Side-chain changes in a minibinder for a Streptomyces PIN domain protein

The target is a PIN domain-containing protein from Streptomyces.

Target sequence: MIGGYVLDAGAIRQLVQGRPAMVARVVVSVERIQILLVPTTALAAGLVGGDISPRRRGQADDALAAPVFDFHDLDRPTAPAVLELATMAGVDLATAHAAHLALRRPGRPVLTAHPAEPHKVHPGIETVELP

Starting binder sequence: NKIEERKLKILRKLAPIIVDMYDGSNDIDEEIEAVLGNKPSAFVKFVKVLTKVAERKNNEDLKEKIDAILAVYAEETGITDLDQ

In silico complex, binder last:
Amino acid sequence: MIGGYVLDAGAIRQLVQGRPAMVARVVVSVERIQILLVPTTALAAGLVGGDISPRRRGQADDALAAPVFDFHDLDRPTAPAVLELATMAGVDLATAHAAHLALRRPGRPVLTAHPAEPHKVHPGIETVELP
Amino acid sequence: NKIEERKLKILRKLAPIIVDMYDGSNDIDEEIEAVLGNKPSAFVKFVKVLTKVAERKNNEDLKEKIDAILAVYAEETGITDLDQ
């Protein structure tokens, strides 16, 4: 088992934007042979809208194809549990999906600019804060 | 070393998101081939190449990312000196 982070939508957006702290987490994860878990809801939410040029989006798409990223779909068996978390905690779907992955994998922090959000789901979820 | 080769391949895929002005004309591949007698790790090699590019282009944005990479690496490993 290779440890690593669960990425939320904000982490994906920061990666696409090339923000230094997020870039650093990815590069060091490669060196440390750590897998970055990406909820596909967070992927979608992080890529939707925003002021991301087509060039930057293409570069991000290419980077996200790297095997350091491990994508986890919101599939039929998972969706009811994630919806329940989102509803009960009052958080968006991508946050609930990231929290769901973290709760099933103790010791894997959520990499997030907003630690309060996963903590609304469960205060025991570990977080690593992005600036 | 196959592990180090995989790391370097992955790091090369990340280069365009790291170096905003990267257009493939930066000779990252040739600089990687300029291997020292004792082969440094893929991480050290990659960081040295990024540093060289940042200095050559006076790219302050890239320098900031390199600083962040080294800070996160130190935080996670305790290693602060890559040239040892």

However plausible, all structures and binding effects here are computed, not measured.

1. The binder changes p.Leu14Met/p.Phe43Arg replace a leucine against target Val26 and Ala63 and a phenylalanine against target Val27 and Glu31. Predicted engagement fades sharply relative to the parent sequence, meaning the best design so far. No reliable bound structure emerges. Charged arginine may suit Val27 poorly, though the two effects cannot be separated.

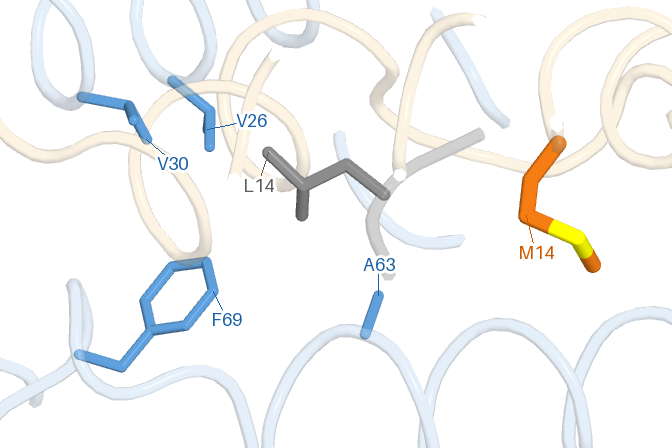
Change p.Leu14Met, overlaid on the parent's pose, near target Val26 and Ala63 (old side chain gray, new orange, target blue). Only one of the repeated predictions is pictured each time, with dashes for its possible hydrogen bonds; only those that persist from model to model count as bonds in the text.

2. In p.Lys2Asp/p.Tyr73His/p.Glu76Val, Lys2 has no lasting contact, Tyr73 touches target Val28 and Glu31, and Glu76 hydrogen-bonds to target Tyr5 and forms salt bridges with Arg25 and Arg32. The variant is predicted to bind less avidly than the parent sequence. His73 only grazes its partners, and Val76 trades polar bonds for packing on target Val28 and Arg32. Asp2 stays uninvolved, and the cause remains unresolved.

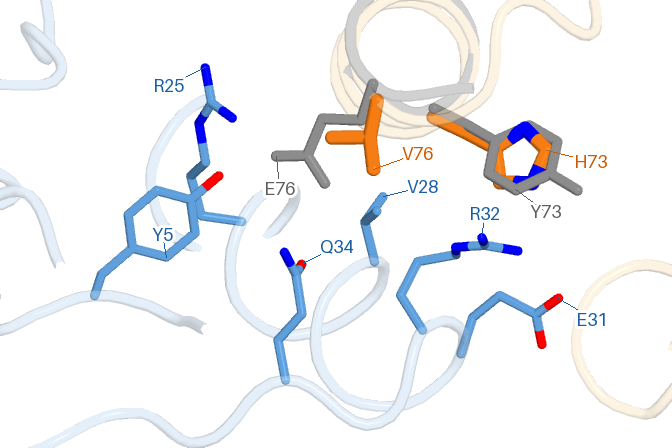
Changes p.Tyr73His/p.Glu76Val with target Tyr5, Arg25, Val28, Glu31 and Arg32.

3. Next, p.Ile10Phe/p.Val72Tyr alters Ile10, which rests on target Val30, Pro67 and Val68, and Val72, which meets target Ala24, Arg25 and Val28. Grafting these onto the parent sequence greatly loosens its predicted grip. The model finds no convincing placement, perhaps because rings crowd sites that fit compact side chains.

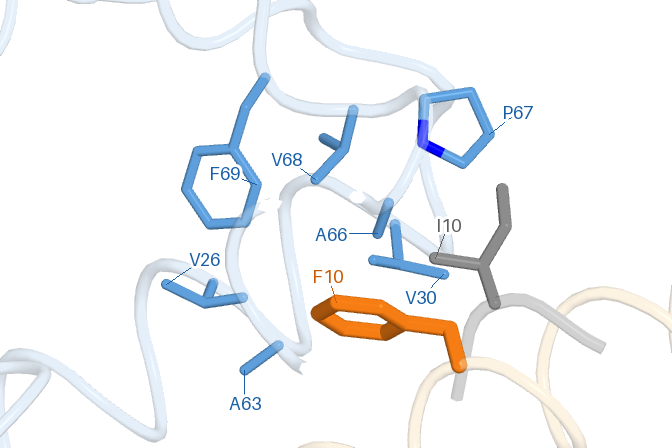
Change p.Ile10Phe with target Val30, Pro67 and Val68.

4. The pair p.Glu64Gln/p.Glu76Met replaces one glutamate against target Pro20 and another bonded to target Tyr5, Arg25 and Arg32. Computed binding deteriorates. Gln64 hardly reaches Pro20, while Met76 lies against target Val28 and Arg32 without the polar bonds. Either loss could contribute.

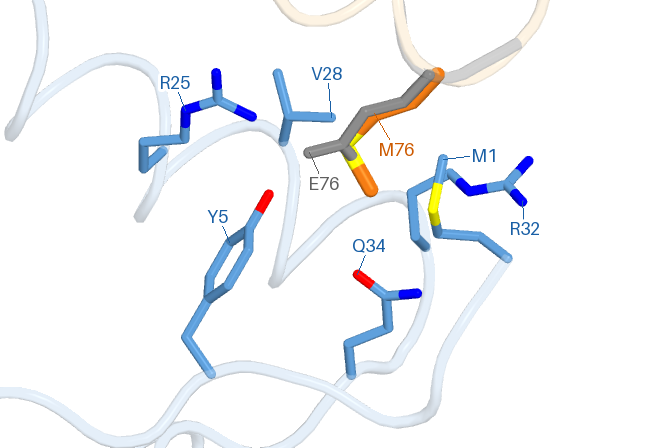
Change p.Glu76Met with target Tyr5, Arg25, Val28 and Arg32.

5. In p.Phe43His/p.Ile69Glu/p.Glu75Arg, Phe43 covers target Val27 and Glu31, Ile69 covers target Ala24 and Val27, and Glu75 pairs with target Arg25. The predicted effect is much weaker binding. No dependable complex is modelled. Plausibly, polar groups fit the hydrophobic patch badly and Arg75 repels the target arginine.

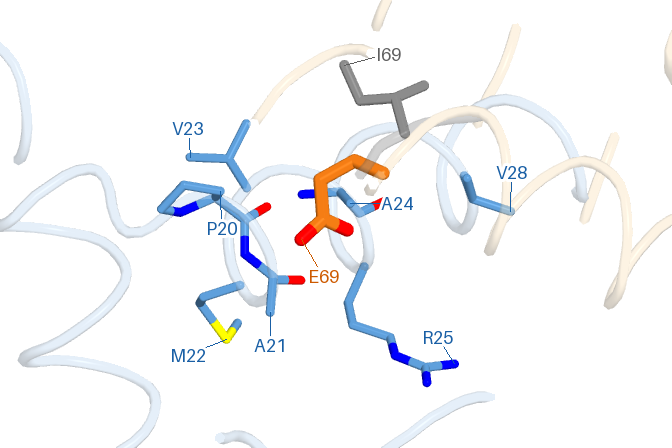
Change p.Ile69Glu, overlaid on the parent's pose, near target Val23, Ala24 and Val28.

6. The changes p.Ile10Met/p.Val72Thr revisit the residues against target Val30, Pro67 and Val68 and against Ala24, Arg25 and Val28, respectively. Modelled engagement fades sharply. Met10 keeps its partners, but Thr72 disengages, and bonds to target Arg56 and Gly18 vanish elsewhere. Threonine resembles valine in shape, so its hydroxyl may be the liability.

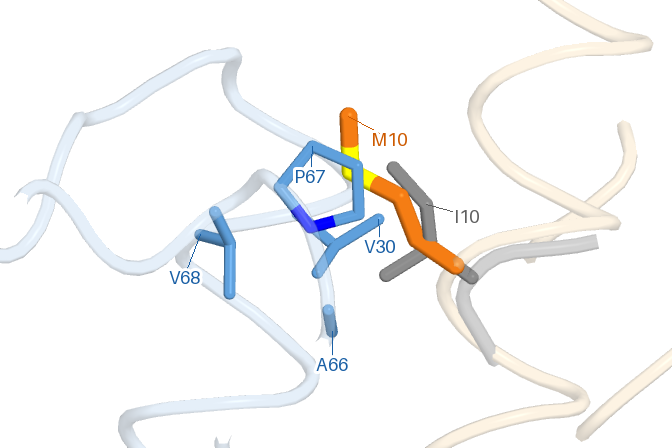
Change p.Ile10Met with target Val30, Pro67 and Val68.

7. With p.Leu11Phe/p.Ala68Val, the residues replaced are Leu11, on target Val27 and Val30, and Ala68, on target Pro20. The variant is expected to bind less avidly than the parent sequence. Phe11 retains both partners and Val68 adds target Ala24, so the contacts do not explain the decline.

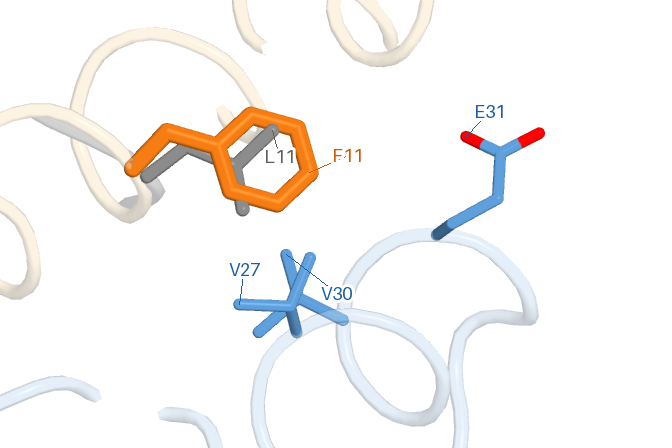
Change p.Leu11Phe with target Val27, Val30 and Glu31.

8. In p.Lys7Arg/p.Leu14Lys/p.Phe43Arg, Lys7 bonds to the side chain and backbone of target Glu31 and touches Val30 and Ile33. Leu14 meets target Val26 and Ala63, and Phe43 meets Val27 and Glu31. Grafting these changes is predicted to loosen the grip greatly. The binder's placement becomes uncertain, possibly because charges now face hydrophobic surface.

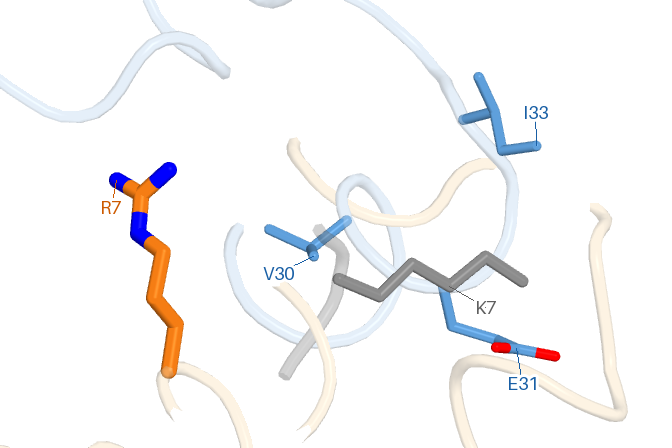
Change p.Lys7Arg, overlaid on the parent's pose, near target Val30, Glu31 and Ile33.

9. In p.Pro16Lys/p.Lys65Leu/p.Asp83Asn, Pro16 touches target Gln59, Lys65 touches target Pro20 and hydrogen-bonds to the Gly18 backbone, and Asp83 has no lasting contact. Predicted binding improves greatly, and this becomes the parent sequence. Leu65 covers target Pro20 and Val23, while Lys16 and Asn83 make no stable contact. Binder Ile17, Asp20 and Met21 gain contacts with target Asp62, Gln59 and Arg56, respectively, although some packing on Val26, Val27 and Val30 goes. Leucine may suit its nonpolar neighbors, and removing proline may regularize the first helix, but neither is tested alone.

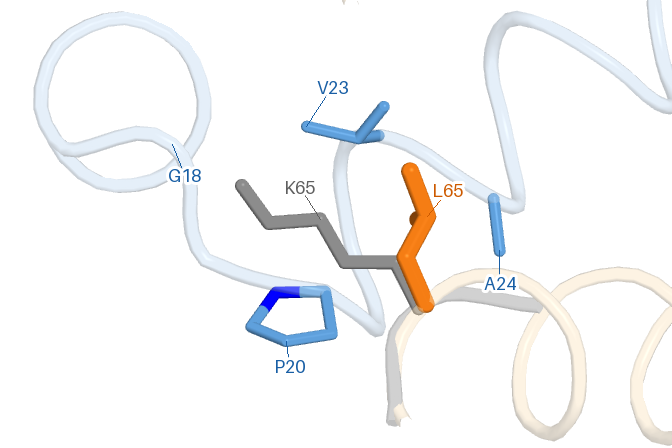
Change p.Lys65Leu with target Gly18, Pro20 and Val23.

10. The set p.Tyr73Arg/p.Glu75Tyr/p.Glu76Arg replaces the tyrosine on target Val28 and Glu31 and both glutamates paired with target Arg25, one also bonded to Tyr5 and Arg32. The expected effect is far weaker binding. All three positions disengage, and binder Lys7 loses its salt bridge to target Glu31. Repulsion by the target's arginines is a reasonable explanation.

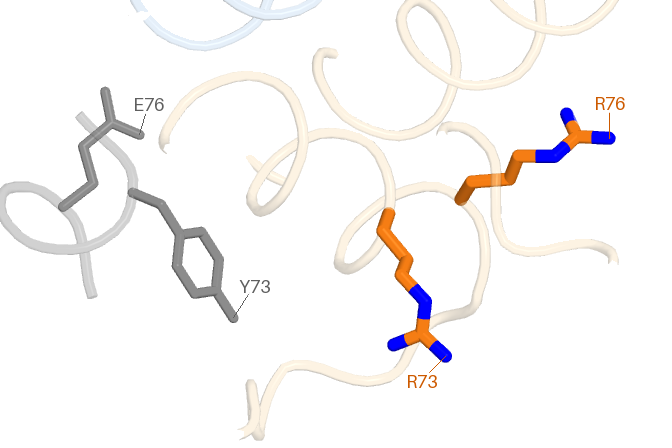
Changes p.Tyr73Arg/p.Glu76Arg, with the parent overlaid on the new pose and no target residue close enough to draw.

11. The pair p.Glu75Leu/p.Glu76Ala replaces the same glutamates, the partners of target Tyr5, Arg25 and Arg32. Computed engagement fades sharply. The binder shifts, and neither new residue holds a contact. Even without added positive charge, removing both acids seems to release this end of the interface.

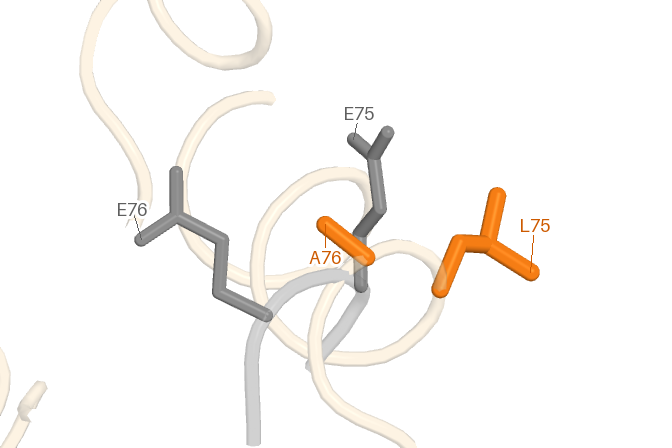
Changes p.Glu75Leu/p.Glu76Ala, with the parent overlaid on the new pose and no target residue within drawing range.

12. The changes p.Tyr73His/p.Glu76Val return, replacing the ring on target Val28 and Glu31 and the acid bonded to Tyr5, Arg25 and Arg32. The variant is predicted to bind about as well as the parent sequence, which is retained. His73 makes marginal contact, Val76 meets target Val28, and binder Ile17 gains target Gln59. Glu76 appears dispensable here, with Glu75 still present. The contrast with variant 2 could reflect the different parent or the absence of p.Lys2Asp.

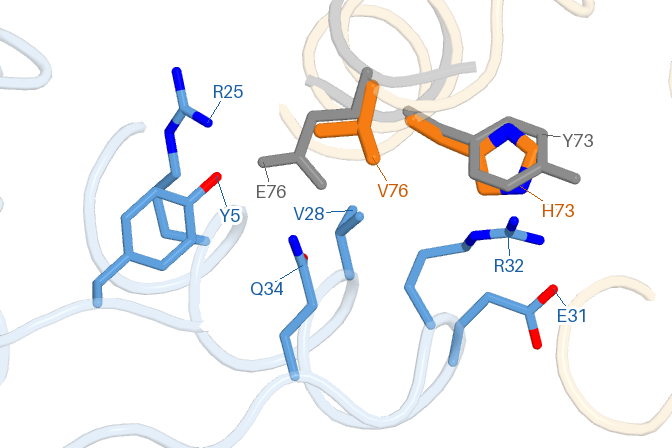
Changes p.Tyr73His/p.Glu76Val with target Arg25, Val28, Glu31 and Arg32.

13. In p.Ile3Met/p.Met21Gln/p.Leu65Val, Ile3 grazes target Ile33, Met21 lies on target Arg56 and Gln59, and Leu65 covers target Pro20 and Val23. Grafting these onto the parent sequence loosens its predicted grip. Met3 settles against Ile33 and Gln21 keeps both partners, but Val65 loses Val23. Valine's shorter reach may be responsible.

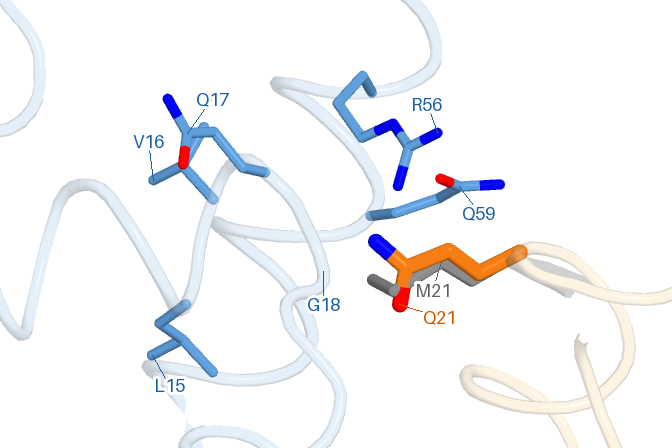
Change p.Met21Gln with target Arg56 and Gln59.

14. The set p.Lys7Arg/p.Met21Tyr/p.Ala68Glu replaces the lysine at target Glu31 and Ile33, the methionine at Arg56 and Gln59, and the alanine at Pro20. Modelled binding deteriorates markedly. Tyr21 hydrogen-bonds to target Gln17 and Arg56, but Arg7 keeps only Ile33, and Glu68 sits against target Pro20, Ala21 and Ala24. Losing the Glu31 bonds and placing charge on nonpolar surface may outweigh the gains.

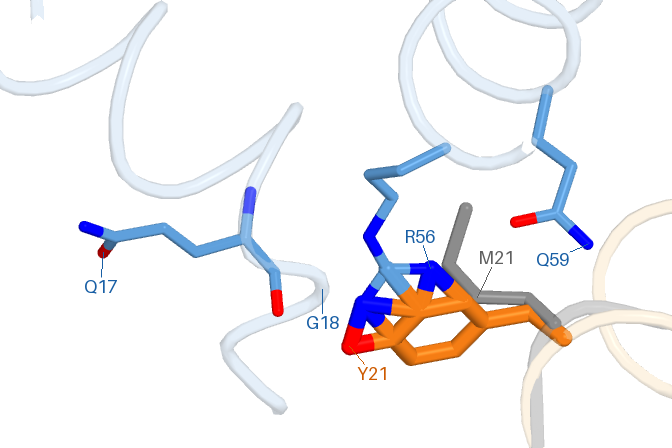
Change p.Met21Tyr with target Gln17, Gly18, Arg56 and Gln59.

15. In p.Leu11Lys/p.Ile18Met/p.Phe43Tyr, the old residues touch target Val30, Val23 and Glu31, respectively. The predicted effect is much weaker binding. Met18 adds target Val27 and Tyr43 stays on Glu31. Lys11 leaves Val30 to pair with Glu31, while binder Lys7 loses its packing and backbone hydrogen bond there. The new salt bridge may disturb a better arrangement.

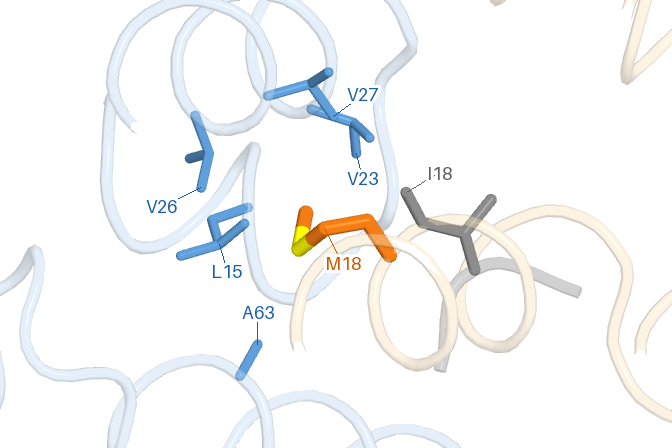
Change p.Ile18Met with target Val23 and Val27.

16. The pair p.Phe46Tyr/p.Ala68Phe replaces Phe46, on target Val27, and Ala68, on target Pro20. Engagement is expected to fade. Tyr46 loses its contact, and Phe68 adds target Ala21 while binder Glu64 leaves Pro20. The hydroxyl may be unwelcome beside valine, or the new ring may crowd its neighbors.

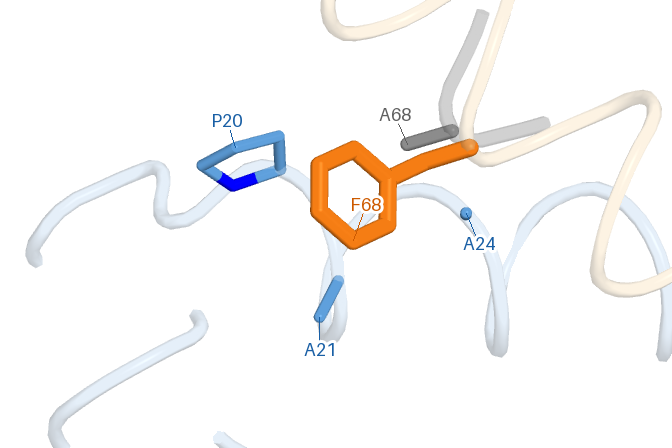
Change p.Ala68Phe with target Pro20, Ala21 and Ala24.

17. In p.Asn38Glu/p.Glu76Val, Asn38 lies in a loop without lasting target contact, and Glu76 bonds to target Tyr5, Arg25 and Arg32. The variant is predicted to bind more avidly than the parent sequence and replaces it. Val76 rests on target Val28, while binder Ile17 gains target Gln59 and Phe43 regains Val27. Glu38 stays out of contact. Hydrophobic packing may compensate for the lost bonds, but given variants 2 and 12, valine alone cannot be credited.

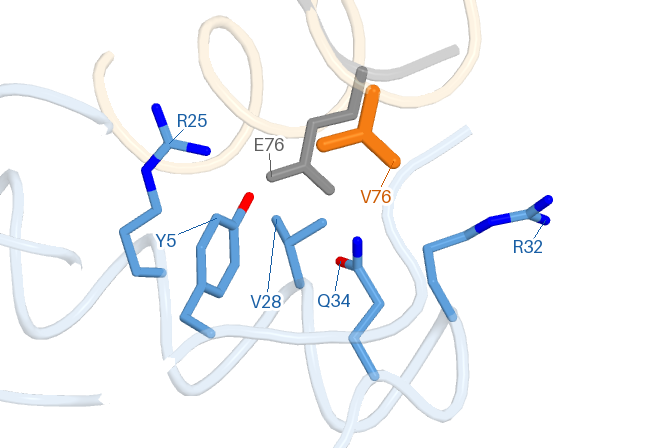
Change p.Glu76Val with target Tyr5, Arg25, Val28 and Arg32.

18. The changes p.Lys7Arg/p.Phe46Leu replace the lysine bonded to target Glu31 and touching Ile33, and the ring on target Val27. Grafting them is expected to loosen the grip. Arg7 keeps only the salt bridge, Leu46 scarcely reaches Val27, and binder Ile10 loses target Val30 and Pro67. Preserving charge and hydrophobicity seems insufficient when shape changes.

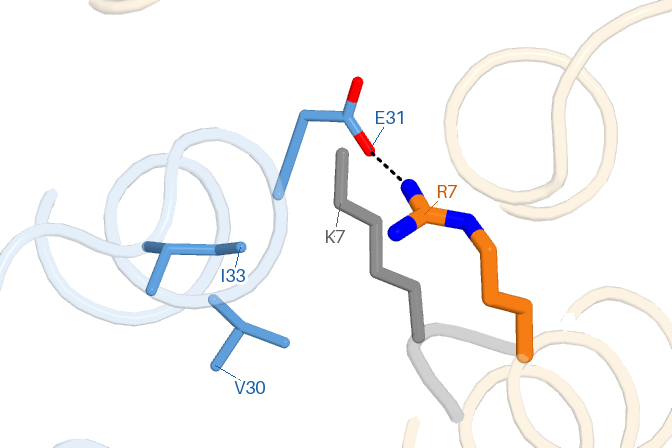
Change p.Lys7Arg with target Val30, Glu31 and Ile33.

19. In p.Leu65Ala/p.Ile69Gly, Leu65 covers target Pro20 and Val23, and Ile69 covers target Ala24 and Val27. Predicted binding deteriorates. The binder shifts, both small residues make only glancing contact, and Lys7 loses its salt bridge to target Glu31. The truncations likely leave hydrophobic surface uncovered, and glycine may destabilize the fourth helix.

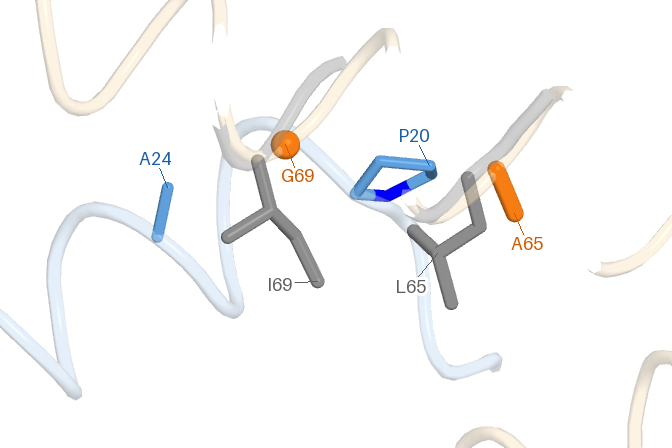
Changes p.Leu65Ala/p.Ile69Gly near target Pro20 and Ala24, with the parent overlaid on the new pose.

The best design is variant 17, carrying p.Pro16Lys/p.Asn38Glu/p.Lys65Leu/p.Glu76Val/p.Asp83Asn. Its interface is modelled with confidence, and its predicted binding is far better than the starting binder's.

Final sequence: NKIEERKLKILRKLAKIIVDMYDGSNDIDEEIEAVLGEKPSAFVKFVKVLTKVAERKNNEDLKELIDAILAVYAEVTGITDLNQ

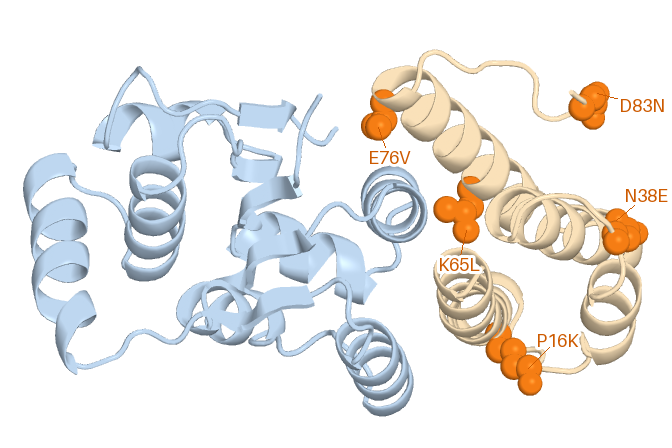
The final complex, with the target pale blue, the binder pale orange and the changed side chains as orange spheres.

Although every variant combines changes, the predictions overall favor hydrophobic coverage of the target helix bearing Pro20, Val23, Ala24, Val27, Val28 and Val30. The binder's first helix supplies Ile10, Leu11 and Ile18, and its third supplies Phe43 and Phe46. Its fourth contributes leucine at 65, small alanine at 68, isoleucine at 69, valines at 72 and 76, and Tyr73. Binder Leu14 and Ile17 extend the coverage to target Ala63, and Met21 to Arg56 and Gln59.

Around this core, the predictions favor complementary charges: binder Lys7 for target Glu31, Asp20 for Arg55, and Glu75 for Arg25. They disfavor polar or charged groups on the hydrophobic patch, extra bulk at binder positions 68 and 72, shorter side chains at 65 and 69, arginine at 7, and losing the acids at both 75 and 76.